# Changes to a minibinder against a Spirosoma winged helix protein

The target was an ArnR1-like winged helix-turn-helix domain-containing protein from Spirosoma.

Target sequence: MIITFAQYSILMATQRCATFSQVEQQTSFDRMMIDYYIMGLLNIGLLKASDENANETTCYELTDLGENYIDDYERANPDLIIKRFVS

Starting binder: SEELFRELRRVLERFFREDPRVRHLSFELRREGGRAVLRVFEPGSSRPILVGRYTEEDVEDLLRFWRYSGENLNVLYSYYASQYKAWLARQ

Here is the predicted structure of the unmutated complex.
């Protein structure tokens, strides 16, 4: 399976355990998009949810499989995009 | 497929026409080496401020979610902004 740019973006934001808000901040994706892709990545085993004890917000973190797919994505897409972002 | 890239072009044309956050910008979309290559420009500049290279799978995924979202322009802006964040994360 080949991951897409959107999936790659989510996985890169979860190299360390990251809450939903942290993923939102890192990717700039809207909430519906993040929810959609996180659910898909959990389902296929590239991401895992870390449920903390009482009152902790769920955080998401790469699995070993997710790390392998990131490596494959970067190998297949070696070109860096040089850009000046204008909002 | 060619139909896929034509659909992408139409969606991007709408995005850069209608979204106030990017309406001042122009874009160029070409097929290069089996990828869709998006270049975005400021007025009066020939140097792109963003270059995105997308596989056919990337394009299918974007268009599928675009339709799923009810053609929500924030989806397109999220892709635009995320490319920039990914670039900054590698600096």
């Amino acid at each position: 399976m080949i991951i897409t740019f959107a999936q790659y973006s989510i996985l890169m934001a979860t190299q360390r355990c990251a809450t939903f808000s942290q993923v939102e901040q890192q990717t700039s994706f809207d909430r519906m998009m993040i929810d959609y892709y996180i659910m898909g990545l959990l389902n296929i085993g590239l991401l895992k949810a870390s449920d903390e004890n009482a009152n902790e917000t769920t955080c998401y973190e790469l699995t070993d499989l997710g790390e392998n797919y990131i490596d494959d994505y970067e190998r297949a897409n070696p070109d860096l995009i040089i850009k000046r972002f204008v909002s | 497929s060619e139909e896929l890239f034509r659909e992408l072009r139409r969606v991007l044309e709408r995005f850069f026409r209608e979204d106030p956050r990017v309406r001042h910008l122009s874009f160029e979309l070409r097929r290069e080496g089996g990828r869709a290559v998006l270049r975005v420009f400021e007025p009066g500049s020939s140097r792109p401020i963003l270059v995105g290279r997308y596989t056919e799978e990337d394009v299918e995924d974007l268009l599928r979610f675009w339709r799923y979202s009810g053609e929500n322009l924030n989806v397109l802006y999220s892709y635009y902004a995320s490319q920039y964040k990914a670039w900054l994360a590698r600096q």

All structures, and all verdicts on whether a change strengthened, weakened or preserved binding, were computed rather than measured.

## Helices 2 and 3

Step 1, F65→I in the binder's helix 2, was computed to be strongly favorable. Phenylalanine had rested against target M32, M33 and Y36; isoleucine kept all three and also reached Y37. Its shorter, branched side chain may have fitted this methionine and tyrosine surface better than a flat ring.

Elsewhere, binder V75 and S78 replaced Y79 against target M33, binder R35 gained a salt bridge to target D79, and binder D58 stopped packing against target T4. This design became the running best.

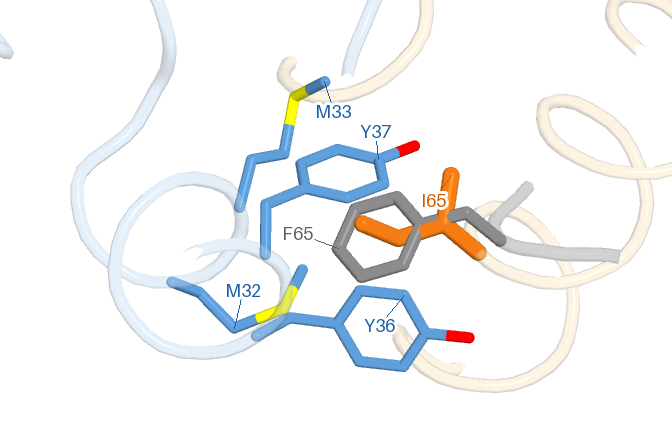
F65→I beside target M32, M33, Y36 and Y37, with the old side chain gray, the new one orange and target residues blue. Throughout, dashed lines are the polar contacts of just the one model drawn; only those that persist from model to model count as bonds in the text.

Step 2 combined D58→E/A89→R, in helices 2 and 3, and was computed to be strongly unfavorable. Binder D58 had hydrogen-bonded to the backbone of target F5, whereas the longer glutamate lay against target T4 without that bond. Position 89 only grazed target K83 in either form. Despite new backbone bonds from binder S82 and R90, the salt bridge from binder R35 was lost. Aspartate's exact reach may have mattered, but neither change was tested alone, and both were dropped.

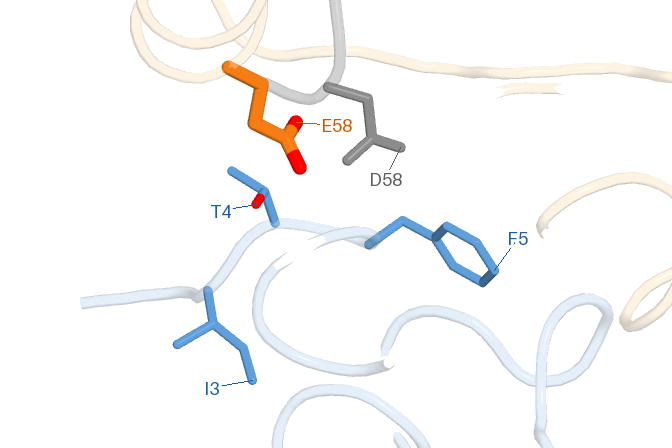
D58→E beside target I3, T4 and F5.

## Strand 2, behind the interface

In step 3, L38→V was computed to be neutral. Neither side chain made lasting contact with the target, and the strand apparently tolerated the smaller hydrophobic residue. The running best kept leucine.

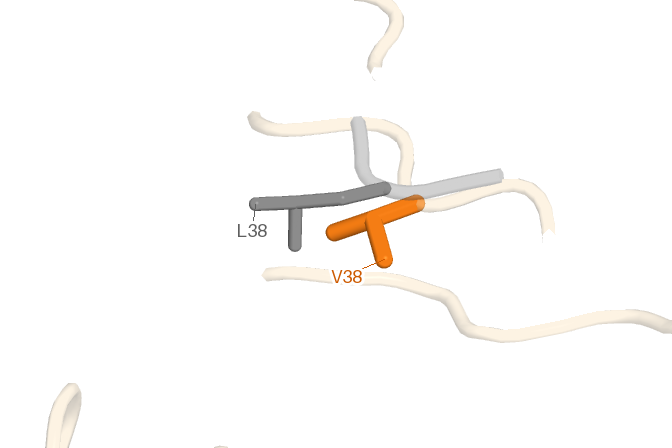
L38→V, with no target residue near enough to draw.

F41→Y, in step 4, was also computed to make little difference. The ring had no stable target partner, and the added hydroxyl found none, so phenylalanine stayed.

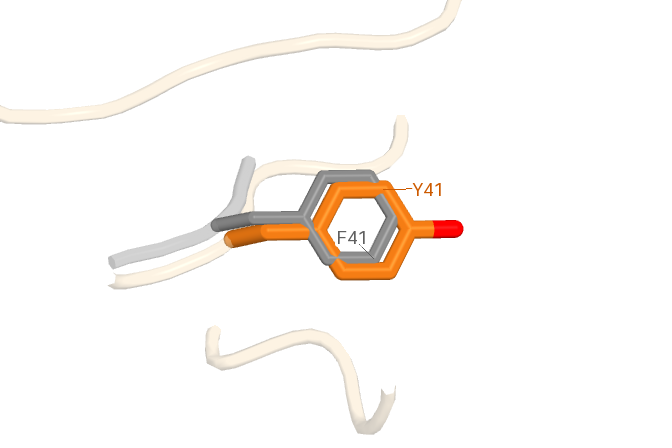
F41→Y, with no target residue in view.

## The middle of helix 2

Step 5 introduced D61→Q, which was computed to be highly unfavorable. Binder D61 had both packed against and hydrogen-bonded to target T4 and Y37, whose hydroxyl groups are good partners for a carboxylate. With the longer, uncharged glutamine, the binder could not be placed reliably, so no new contacts could be read. This suggested that D61 anchored the complex, and it was retained.

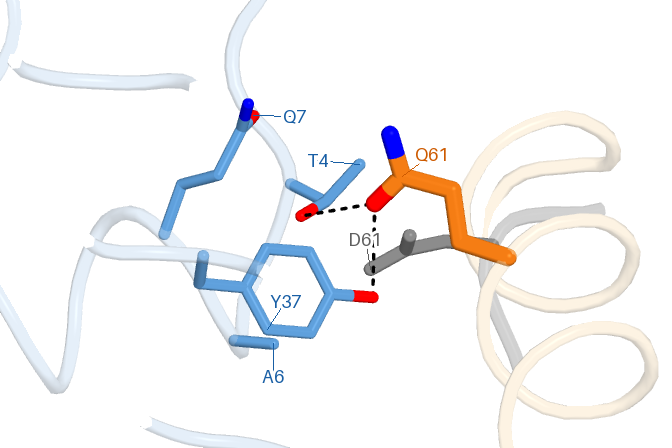
D61→Q with target T4, A6, Q7 and Y37.

## Helix 1 and strand 3

For step 6, the computed effect of R9→L/L50→F was favorable. Neither position 9 in helix 1 nor position 50 in strand 3 touched the target consistently, before or after. However, binder S82 and R90 gained hydrogen bonds to the backbone of target T27 and I81, respectively. Altered packing within the binder may have adjusted helix 3, though the effect could not be assigned to either change. Both joined F65→I in the running best.

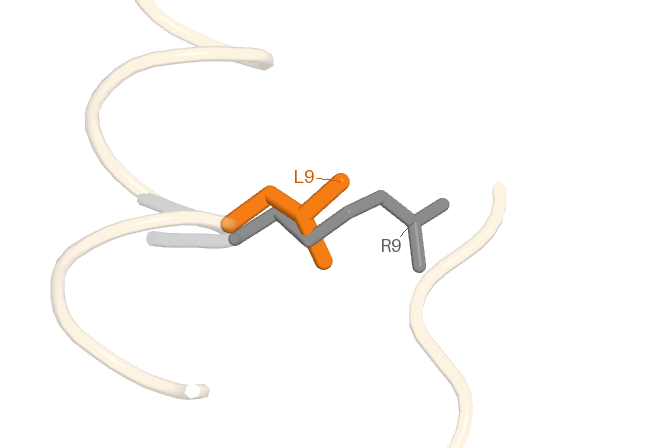
R9→L, with no target residue close enough to show.

## Around the two ends of the target chain

Step 7, E57→L in helix 2, was computed to be unfavorable and was discarded. Glutamate and leucine both lay against target I2, so the contacts did not explain the result. A hydrophobic neighbor did not guarantee that a more hydrophobic side chain would help.

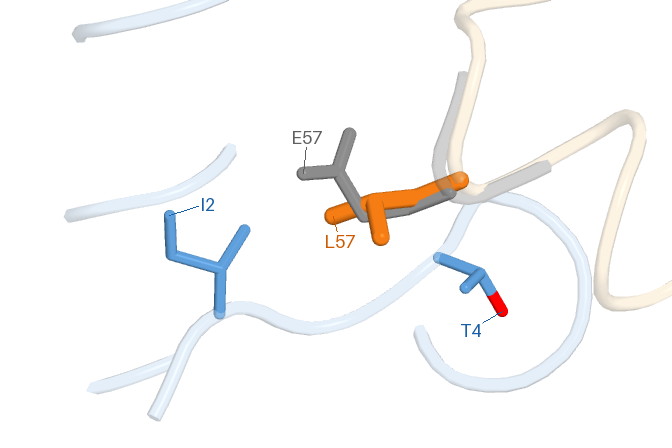
E57→L beside target I2 and T4.

In step 8, the helix 3 change Q83→V was computed to be unfavorable. Valine preserved the contact with target F5, and binder Y79 gained one with target A6. However, binder R35 and R90 lost their salt bridge and backbone hydrogen bond to target D79, and binder E57 left target I2. Valine branches close to the backbone and suits helices less well than glutamine, which may have disturbed these contacts. Glutamine stayed.

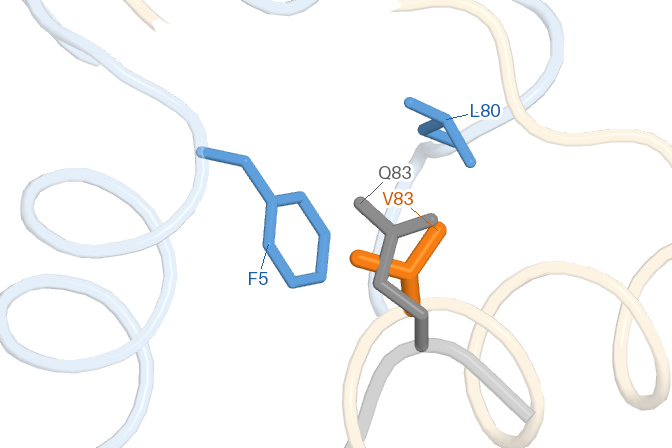
Q83→V beside target F5 and L80.

T55→E, a loop change in step 9, was computed to be strongly unfavorable. Threonine had only brushed target N77, and glutamate held no steady contact. The larger losses lay elsewhere: binder R35 let go of target N77 and D79, and binder E57 of target I2. The added negative charge may have diverted that arginine or repelled target D79. The change was not kept.

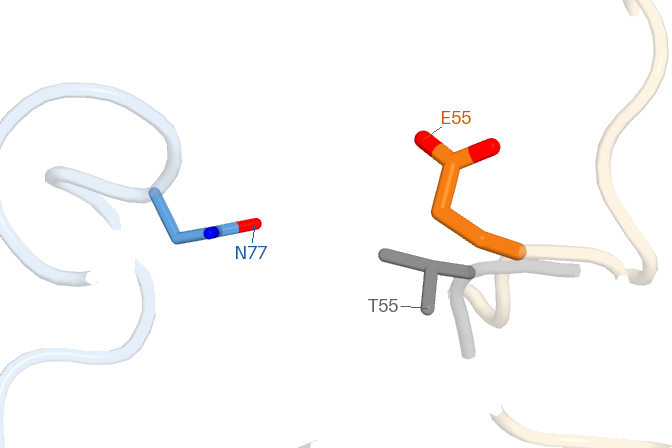
T55→E near target N77.

Step 10 made Y54→M in strand 3, a change computed to be favorable. Neither residue engaged the target steadily, but binder Y79 came to rest on target F5, while binder E57 lost target I2. Flexible methionine may have let the binder settle differently, although the contacts offered no direct explanation. It was carried into the running best.

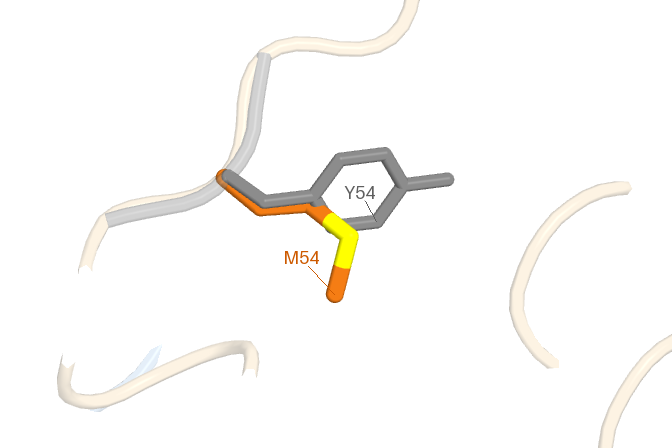
Y54→M, with no target residue within drawing range.

In step 11, Q83→W was computed to be unfavorable. Tryptophan kept glutamine's contact with target F5 and added target L80, but binder R35 and R53 both lost L80, and the salt bridge to target D79 passed from R35 to R53. The bulky ring may have crowded out the arginines, and extra packing by binder S78 and Y79 did not compensate. Both replacements for Q83 had thus cost the R35 salt bridge, and glutamine remained.

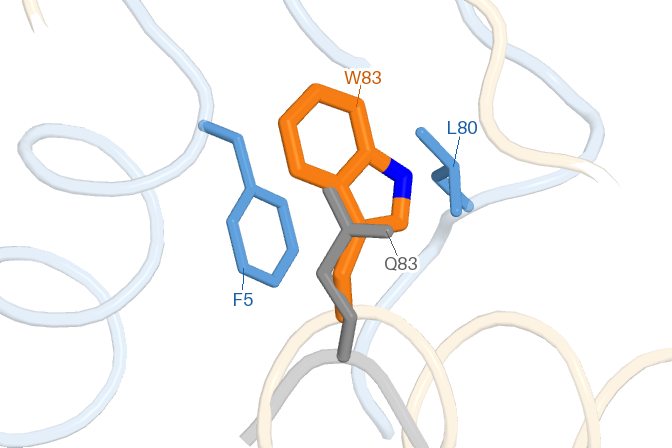
Q83→W beside target F5 and L80.

## Polar positions on helix 2 and strand 2

The computed effect of D61→S in step 12 was strongly unfavorable. Serine kept neither of aspartate's hydrogen bonds to target T4 and Y37, found no stable substitute, and left the binder in a different pose. A longer and a shorter neutral residue had now both fared badly, suggesting that this site needed aspartate's charge, its reach or both. The running best was unchanged.

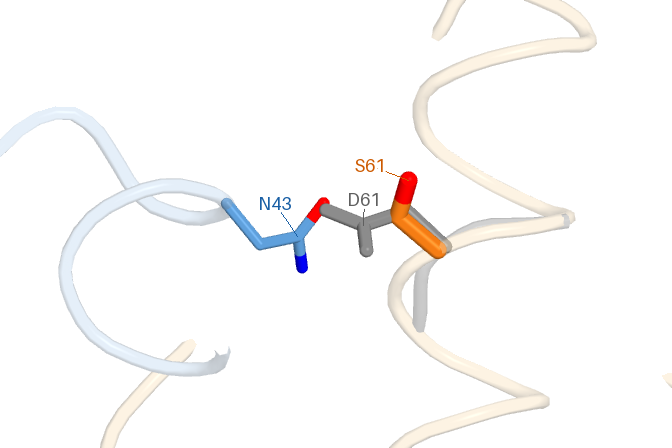
D61→S with target N43, the old binder superimposed on the new pose.

Step 13, R35→P in strand 2, was computed to be unfavorable. Arginine had hydrogen-bonded to target N77, paired with D79 and leaned on L80; proline did none of this and may also have strained the strand. Binder R53 took over the bonds to target N77 and D79, perhaps limiting the damage, while binder R90 lost a bond to the backbone of target L80. Arginine was retained.

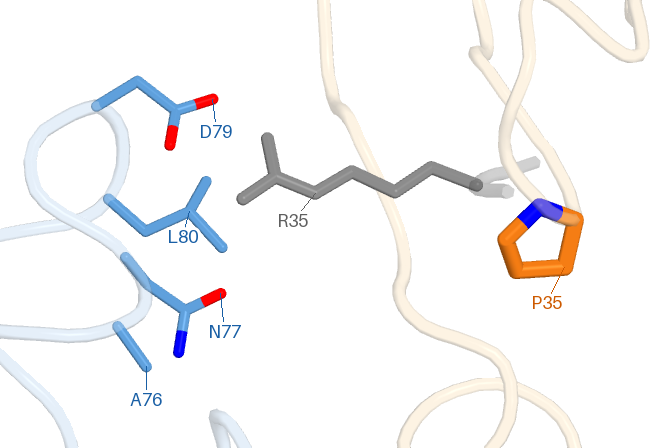
R35→P with target A76, N77, D79 and L80.

## The target's methionine and tyrosine patch

R64→Q, in helix 2, was computed to be neutral in step 14. Arginine had only skimmed target Y36, whereas glutamine hydrogen-bonded to it. A new hydrogen bond often just replaces one to water, which may explain the lack of benefit. The change was left out.

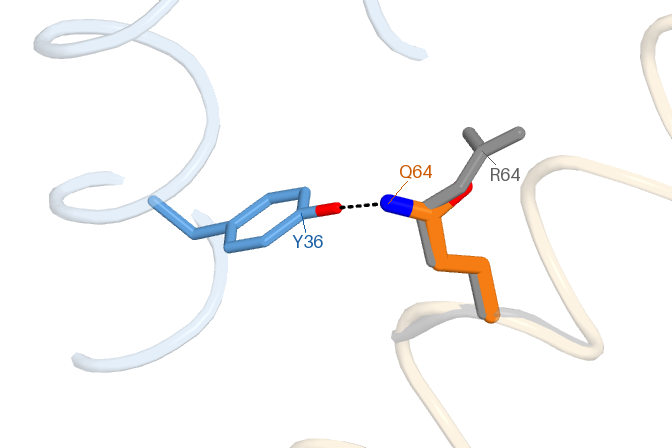
R64→Q beside target Y36.

Step 15 made the change I65→A, computed to be unfavorable. Alanine still touched target Y36 and Y37 but no longer reached M32 or M33. New contacts from binder S69 to target M32 and from binder S78 to target D30 did not make up the difference. Together with step 1, this suggested a preference for a medium-sized side chain spanning the whole patch, and isoleucine stayed.

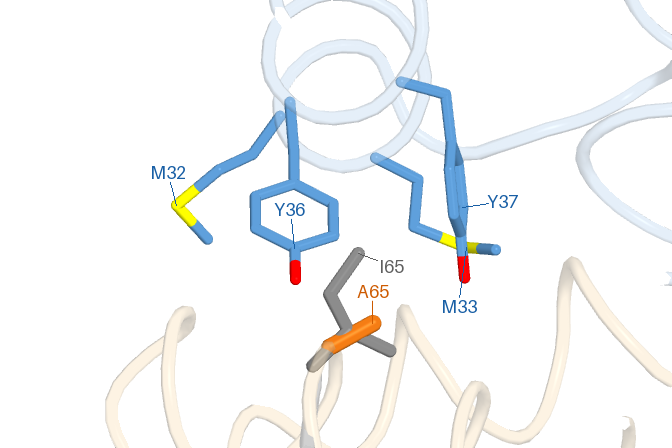
I65→A with target M32, M33, Y36 and Y37.

## Strand 3 and the target's C-terminal loop

In step 16, R53→K was computed to leave binding about the same. Lysine kept arginine's contact with target L80 and added a salt bridge to target D79, while binder A86 lost target F5. The gain and loss may have offset each other, and the running best kept arginine.

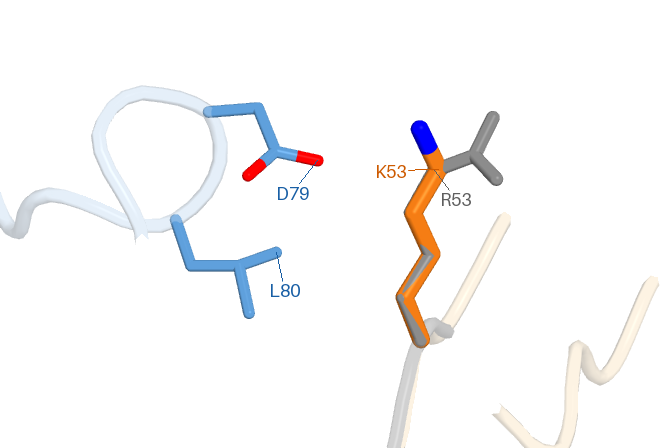
R53→K beside target D79 and L80.

## The interface as a whole

The best design overall was that of step 10, carrying R9→L/L50→F/Y54→M/F65→I. It was computed to be far more favorable than the start, and its interface was predicted with confidence.

Final binder: SEELFRELLRVLERFFREDPRVRHLSFELRREGGRAVLRVFEPGSSRPIFVGRMTEEDVEDLLRIWRYSGENLNVLYSYYASQYKAWLARQ

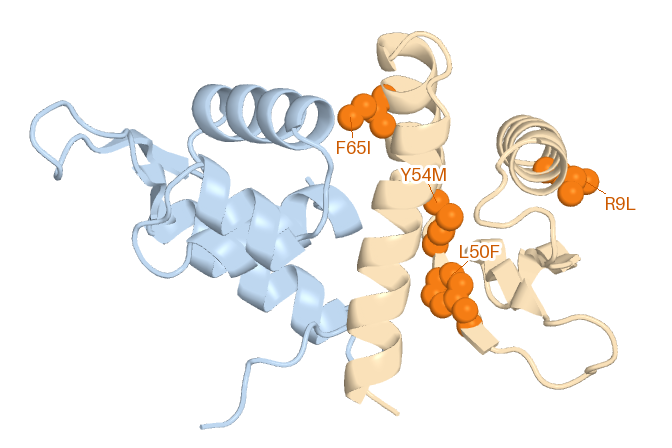
The final complex, with the target pale blue, the binder pale orange and side chains that differ from the start as orange spheres.

On helix 2, the predictions favored aspartate at binder position 61, bonded to target T4 and Y37, and a medium-sized hydrophobic residue, isoleucine, at 65, spanning target M32, M33, Y36 and Y37. They also favored arginine at binder position 35 for target N77, D79 and L80, and glutamine at 83 against target F5. Binder D58 probably contributed through its backbone bond, although it was never changed alone. Positions without steady target contact mattered too, with M54 and the L9/F50 pair preferred in the binder.

The predictions argued against glutamine or serine at binder position 61, phenylalanine or alanine at 65, valine or tryptophan at 83, proline at 35, leucine at 57 and glutamate at 55. They did not reward added contacts that came at the cost of the hold of binder R35 on the target's C-terminal loop.